The chemical problem on this bacterial HD/PDEase domain-containing protein was to cover a largely greasy helical surface while accommodating the charged and polar groups in and around it. All structures and outcomes here were computed, and none came from experiment.

Target sequence: MSELTKLAKALDFCVQAHRGQFRDGEAAVPYACHPVEVMLTLRHQAGVTDEEHLCAALLHDTVEDTEVTLLDIRKEFGERVAEIVGEVTRDEPERPEGMDKHEHWMMKTGLFLEEIRGMSWEARMIKLSDRLSNIRESEMTRSGYKLERYRMQTVWILQEIPGETHPGLWDAIAAVIGQDAASVALAPRYPES

Starting 63-residue minibinder: MTAEEYLEELLELAESDDEDIEEKIYELMLKMLKSVTDYEDFYEVVKVIAKFIIIEDEEEEEQ

In silico complex, binder last:
């Protein structure tokens, strides 16, 4: 894969960066399956051909979950790829003393929605593809409160990212949770207070 | 299934007249990614995906 495209280089980098990591659950699937799936969703479901956008999708969890830094990404893949990855890298603060788990989850969700409001189109496309992959998995693997709160968070994301961002991805996510544009518009919003 | 066999299956699918070619290619690549738990086999699958994408991009440039 060396000396080929930037995308081929990013595929190799992604697999090496996540080496030894596995998805949560009972199957021992390598973690890099997820970012590769996100890139394939952008390319084949959303029709994205922009190589740097696809590279950013492959690398979107590297800073968050590995020893890779944004400086590493900038050096290897350039400024634009590093900027997009930076936009999608979440700030997940530790739970403050005295805060229960539900309050902490709500606080992290609010920060996430605020980050989405500031994202470029490229970053939002990555978030839509990422959510589609994760909500499909959650519907098969989660249950009870964990599934219900993940569905609720998904509705709030769909309220923050306009459908015109990419109607195909947006509609696909909504359909996984039994929703459409009308029901999402009417659903309760994230409580900002 | 071997890396060569996966690539041949992808290329055969890409040359078909099916209206759902893009969806079927996507589904096959996801199936490939999720079919292996050994890291070295996984890396071979990722290399097949990279080769396939390069071939597709080269064919689009020729058209």

The binder's second and third helices lay across target residues including Leu11, Val15, Val36 and Leu40, alongside Arg19, Glu37 and Arg43. Each round made substitutions in the incumbent, the best binder up to that point.

## Round 1

Glutamate 23 to asparagine with tyrosine 39 to phenylalanine was predicted to improve binding, and the variant became the incumbent. Asn23 hydrogen-bonded to target Gln45, where glutamate had made no lasting contact. Phe39 gave up tyrosine's hydrogen bonds but still packed against target Val15 and Arg19, suggesting that the hydroxyl was dispensable. Either substitution could explain the gain.

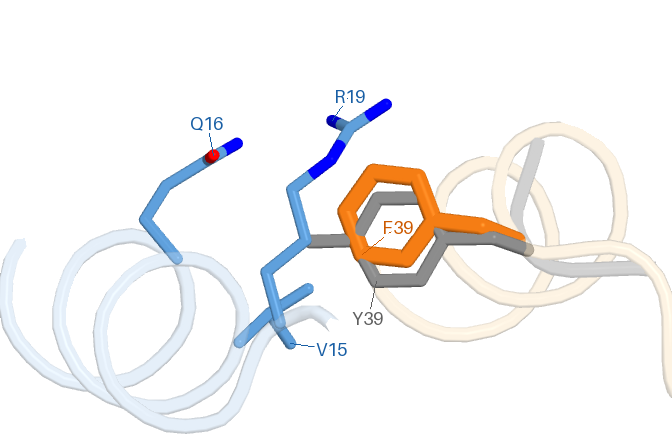
Tyrosine 39 to phenylalanine near target Val15, Gln16 and Arg19, with the old side chain gray, the new orange and target residues blue. Dashes in these pictures mark polar contacts in a single prediction; the text counts only contacts that most of the models share.

## Round 2

With threonine 37 to tryptophan and isoleucine 53 to aspartate, modelled binding dropped. Trp37 only grazed target Ala28, which threonine had packed against. Asp53 formed a salt bridge with target Arg43 but lost isoleucine's packing on Leu7 and Met39, probably a poor exchange.

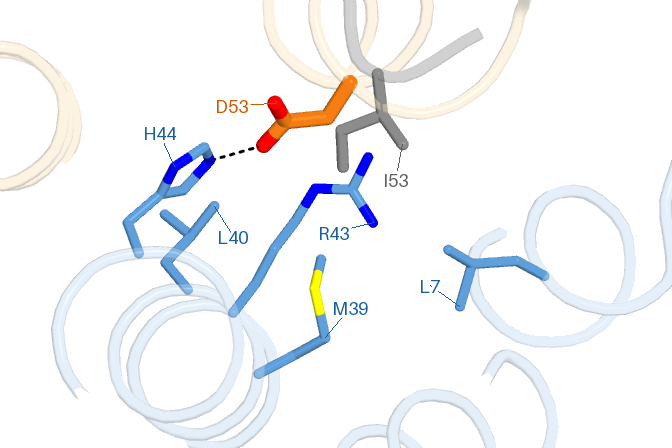
Isoleucine 53 to aspartate near target Leu7, Met39 and Arg43.

## Round 3

A variant carrying glutamate 22 to glutamine and lysine 34 to arginine performed about like the incumbent in the predictions and was not kept. Either residue at 22 just brushed target His44. Arg34 preserved the salt bridge to target Glu37, though not the packing on Cys33.

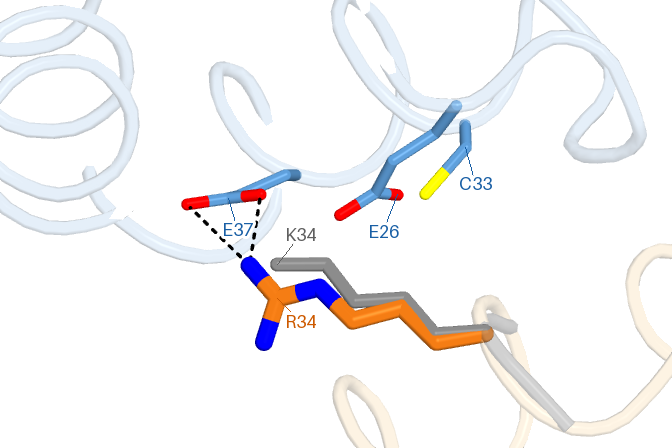
Lysine 34 to arginine near target Glu26, Cys33 and Glu37.

## Round 4

Tyrosine 26 to phenylalanine, phenylalanine 39 to leucine and isoleucine 53 to arginine together made predicted binding far inferior. No reliable pose emerged, so the new contacts were unknown. Arg53 may have been repelled by target Arg43, against which isoleucine had packed, but no substitution was isolated.

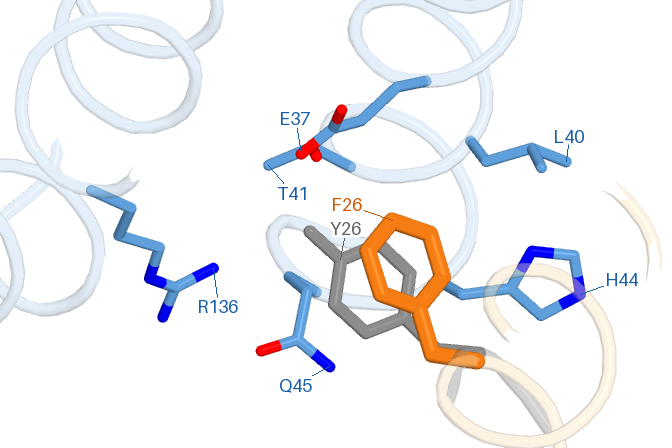
Tyrosine 26 to phenylalanine, overlaid on the earlier pose, near target Leu40, Thr41 and Arg136.

## Round 5

After isoleucine 49 to alanine and alanine 50 to valine, binding fell, per the model. Val50 gained packing on target Ala8 and Leu11, while Ala49 no longer reached Leu40. The added contact apparently could not make up for uncovering that leucine.

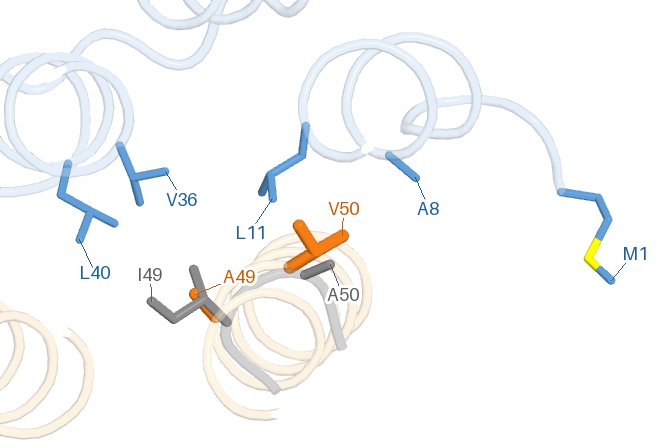
Alanine 50 to valine and isoleucine 49 to alanine near target Ala8, Leu11 and Leu40.

## Round 6

Given leucine 33 to glutamine and glutamate 40 to arginine, the binder was predicted to underperform badly, with no dependable pose. Leu33 had covered target Val36, and Glu40 had paired with target Arg19. A polar amide on a greasy patch and a reversed charge were both plausible liabilities.

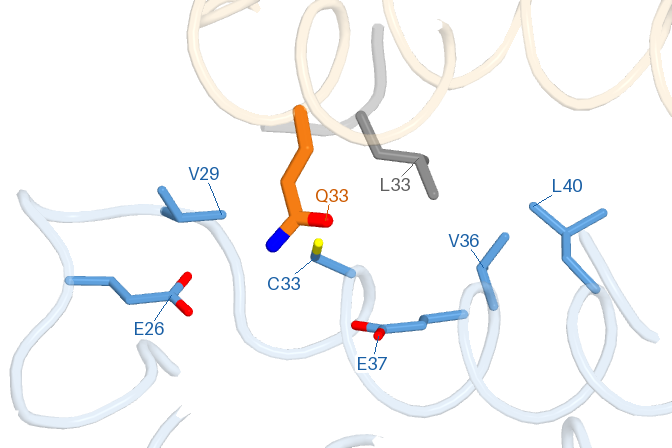
Leucine 33 to glutamine, overlaid on the earlier pose, near target Cys33, Val36 and Glu37.

## Round 7

Combining methionine 29 to asparagine, lysine 47 to leucine and isoleucine 49 to glutamine left expected binding far below the incumbent's. Asn29 and Gln49 still touched target Leu40, and Asn29 hydrogen-bonded to His44; position 47 stayed off the target. Burying amides against leucine likely cost more in lost hydration than it returned.

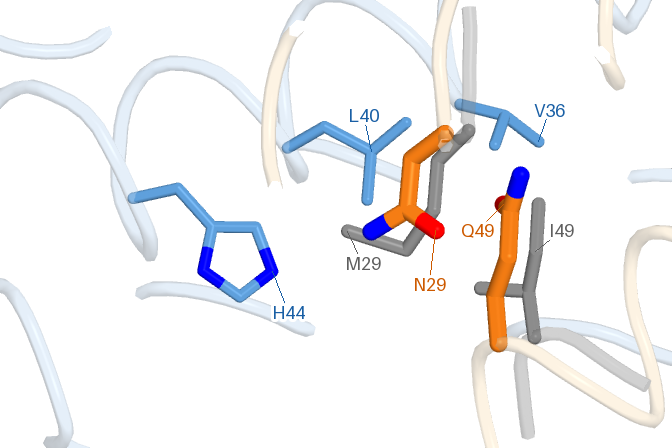
Methionine 29 to asparagine and isoleucine 49 to glutamine near target Val36, Leu40 and His44.

## Round 8

With threonine 37 to glutamate and phenylalanine 39 back to tyrosine, computed binding declined. Glu37 of the binder hardly reached target Ala28. Tyr39 left target Val15 and Arg19 for Phe22, Pro30 and nearby backbone hydrogen bonds, and the binder's Glu40 lost its salt bridge to Arg19. The new bonds seemingly did not repay those losses.

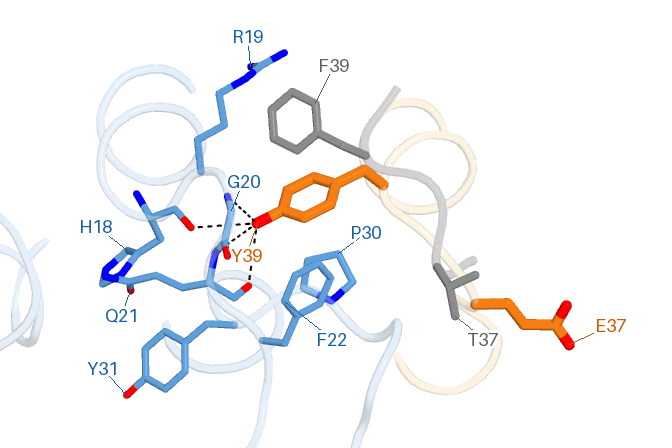
Phenylalanine 39 to tyrosine and threonine 37 to glutamate near target Arg19, Phe22 and Pro30.

## Round 9

The variant with methionine 29 to valine, phenylalanine 42 to tryptophan and isoleucine 49 to leucine trailed far behind in the predictions. Trp42 kept phenylalanine's target partners, Val15, Pro30, Ala32 and Cys33. Val29 lost target His44, and Leu49 lost Leu40. All three remained hydrophobic, so shape was the likelier problem.

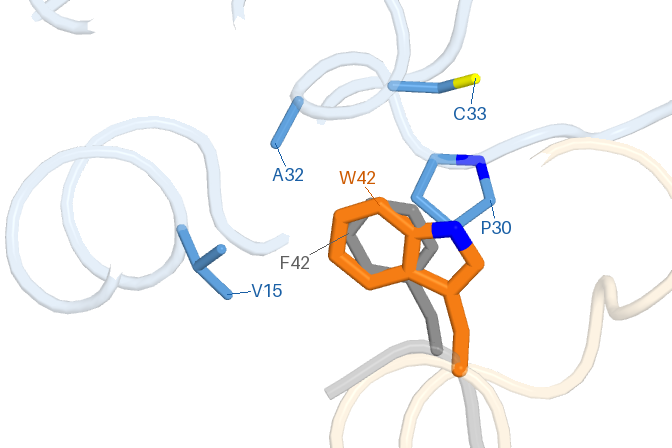
Phenylalanine 42 to tryptophan near target Val15, Pro30, Ala32 and Cys33.

## Round 10

Phenylalanine 39 to arginine, phenylalanine 42 to arginine and valine 46 to threonine made the binder far inferior in the model, which found no convincing pose. All three original side chains had packed on target Val15. Their replacements presumably brought too much polarity there, along with positive charge near target Arg19.

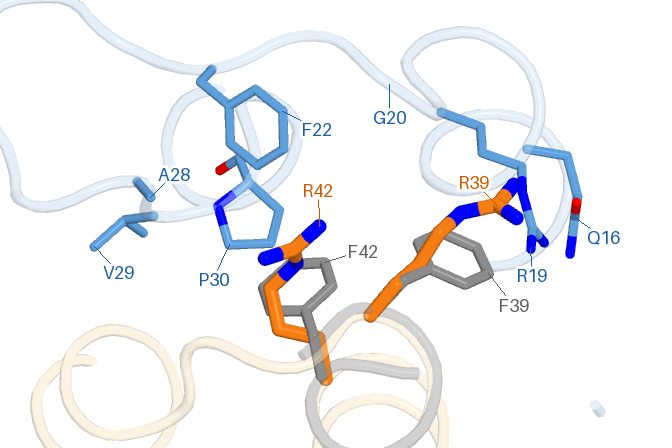
Phenylalanines 42 and 39 to arginine, overlaid on the earlier pose, near target Arg19, Val29 and Pro30.

## Round 11

After glutamate 22 to alanine, phenylalanine 42 to leucine and lysine 47 to threonine, predicted binding held roughly steady, and the incumbent stayed. Leu42 retained target Val15, Pro30 and Ala32, losing Cys33, so an aromatic ring appeared optional. Positions 22 and 47 made little or no contact before or after.

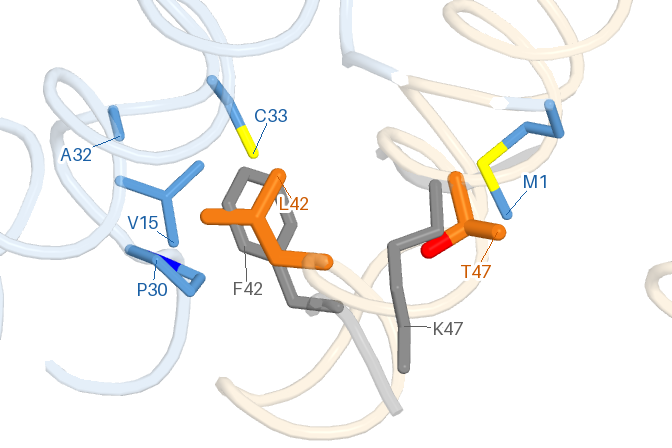
Phenylalanine 42 to leucine and lysine 47 to threonine, with target Val15, Pro30 and Ala32.

## Round 12

With leucine 30 to isoleucine and phenylalanine 42 to aspartate, the binder greatly underperformed in the model and had no trustworthy pose. Leu30 had rested against target Glu37. Its replacement could have contributed, but a carboxylate in Phe42's nonpolar pocket was the more obvious chemical mismatch.

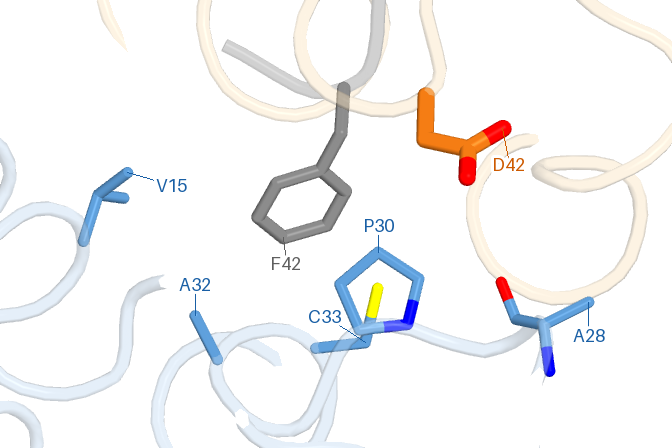
Phenylalanine 42 to aspartate near target Val15, Pro30, Ala32 and Cys33.

## Round 13

Methionine 29 to valine, leucine 30 to lysine and aspartate 57 to glutamate together gave far weaker predicted binding. Lys30 added a salt bridge to target Glu37, while Val29 again lost His44. Glu57 lost aspartate's pairing with target Arg43 and sat near Glu51, perhaps exchanging attraction for repulsion.

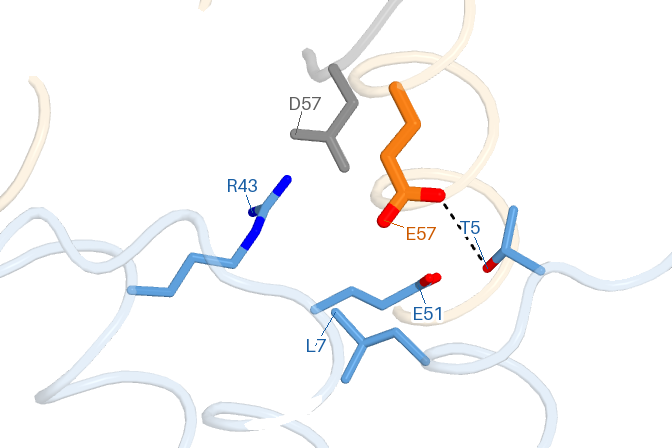
Aspartate 57 to glutamate near target Arg43 and Glu51.

## Round 14

With leucine 30 to isoleucine and valine 46 to phenylalanine, modelled binding dropped steeply. Ile30 still packed on target Glu37. Phe46 kept target Leu11 and Val15 and also reached Asp12, while the binder's Thr37 came off target Ala28. The ring may have been too bulky, although Ile30 was not cleared.

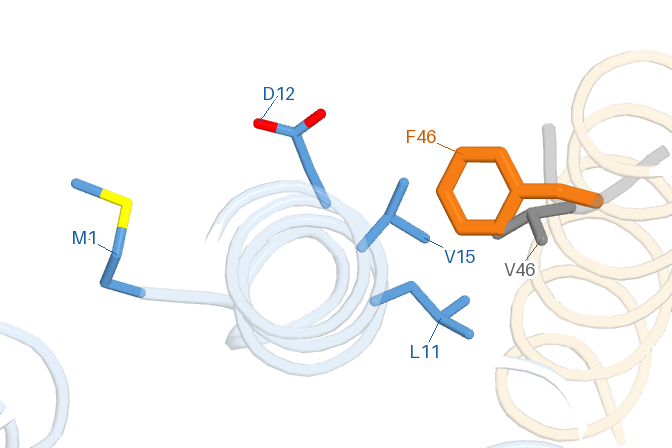
Valine 46 to phenylalanine near target Leu11, Asp12 and Val15.

## Round 15

A binder with methionine 29 to serine and leucine 30 to phenylalanine roughly matched the incumbent in the predictions, without replacing it. Ser29 kept target Leu40 but lost His44, and Phe30 added Cys33 to its Glu37 contact. Methionine was therefore apparently replaceable, at least beside this larger neighbour.

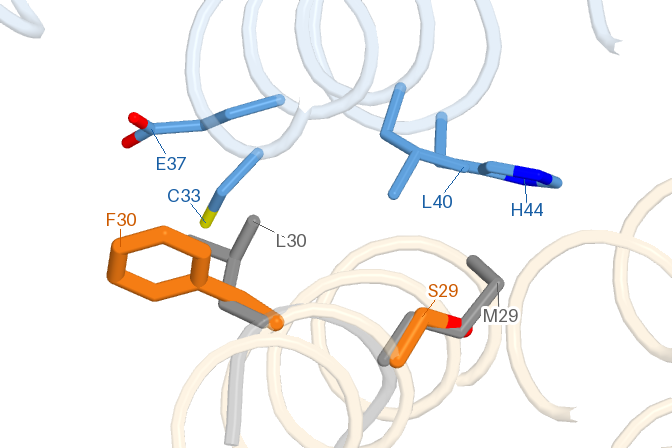
Leucine 30 to phenylalanine and methionine 29 to serine near target Cys33, Glu37, Leu40 and His44.

## Round 16

Leucine 30 to phenylalanine with lysine 34 to arginine made predicted binding inferior, although each had appeared in a neutral variant. Phe30 packed on target Glu37 and now Leu40, and Arg34 kept the salt bridge but lost Cys33. These contacts did not clearly explain the decline.

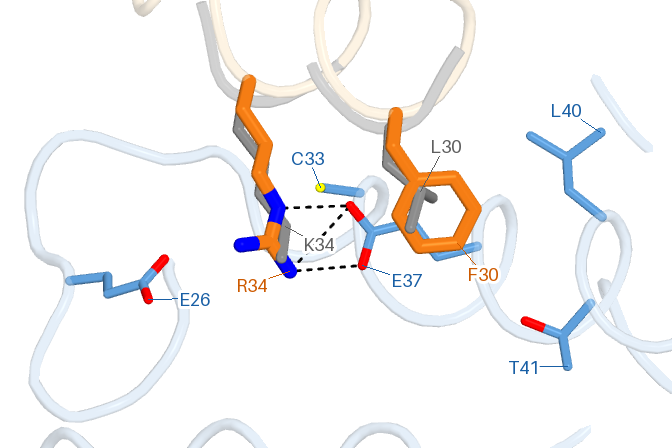
Lysine 34 to arginine and leucine 30 to phenylalanine near target Cys33, Glu37 and Leu40.

## Round 17

After glutamate 22 to glutamine and phenylalanine 42 to glutamate, binding fell sharply, per the model. Gln22 hydrogen-bonded to target His44, while Glu42 retained only Pro30 from the pocket. Since Gln22 had been tolerated in round 3, the charge at 42 was the likely cause.

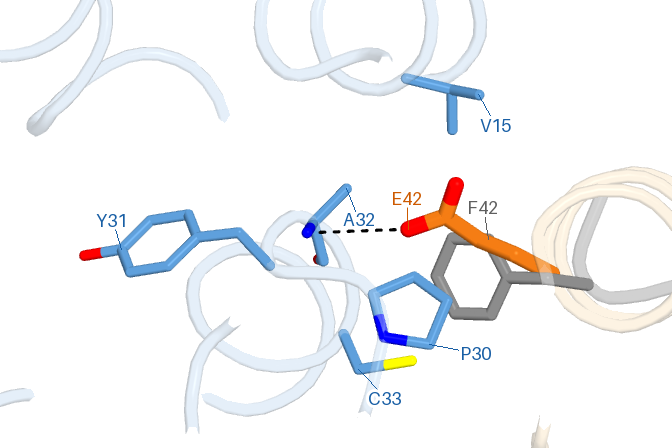
Phenylalanine 42 to glutamate near target Val15, Pro30, Ala32 and Cys33.

## Round 18

With tyrosine 26 to phenylalanine, tyrosine 43 to alanine and isoleucine 54 to glutamate, the binder was predicted to outperform the incumbent and replaced it. Phe26 lost hydrogen bonds to target Thr41 and Arg136 and packing on His44, but kept Leu40, Thr41 and Gln45 and added Glu37. Ala43 gave up target Asp12 and most contact with Val15, letting nothing obvious take their place, and position 54 remained peripheral. The binder's Ala50 now packed on target Ala8, hinting at closer seating, but no single substitution could be credited.

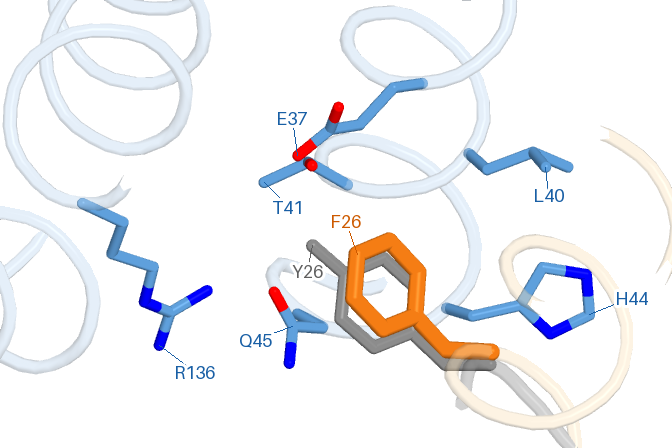
Tyrosine 26 to phenylalanine near target Glu37, Leu40, Thr41 and Gln45.

## What this target wants

The best design combined the substitutions of rounds 1 and 18, with a confidently modelled interface and better predicted binding than the start.

Final sequence: MTAEEYLEELLELAESDDEDIENKIFELMLKMLKSVTDFEDFAEVVKVIAKFIEIEDEEEEEQ

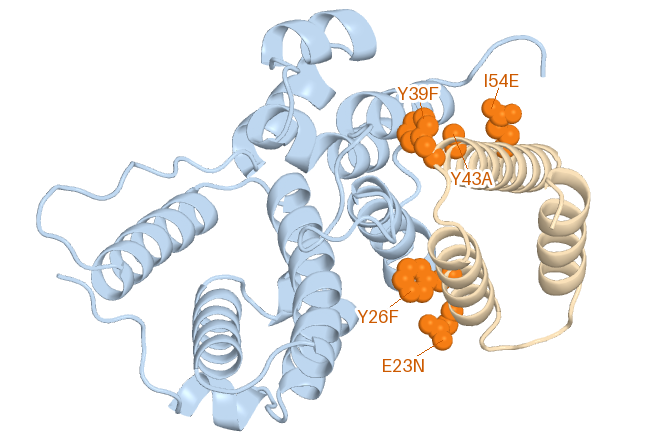
The final complex, with the target pale blue, the binder pale orange and side chains that differ from the start as orange spheres.

The predictions favored a well-fitted hydrophobic centre: phenylalanine or leucine at binder position 42, Phe39 and Val46 over target Val15, Leu33 on Val36, Phe26 and Ile49 on Leu40, and Ile53 by Leu7 and Met39. Around it, the best design kept Asn23 bonded to target Gln45, Glu40 paired with Arg19, and Glu56 and Asp57 paired with Arg43. Binder positions 22 and 47 seemed permissive, and the tyrosine hydrogen bonds at 26, 39 and 43 dispensable.

The predictions disfavored charge at 42 most clearly. Variants also fared worse with charge at 53, polar groups at 33 or 49, or extra bulk at 42 or 46, though these always came with other substitutions. New salt bridges and hydrogen bonds often accompanied weaker predicted binding, so they were no substitute for nonpolar fit.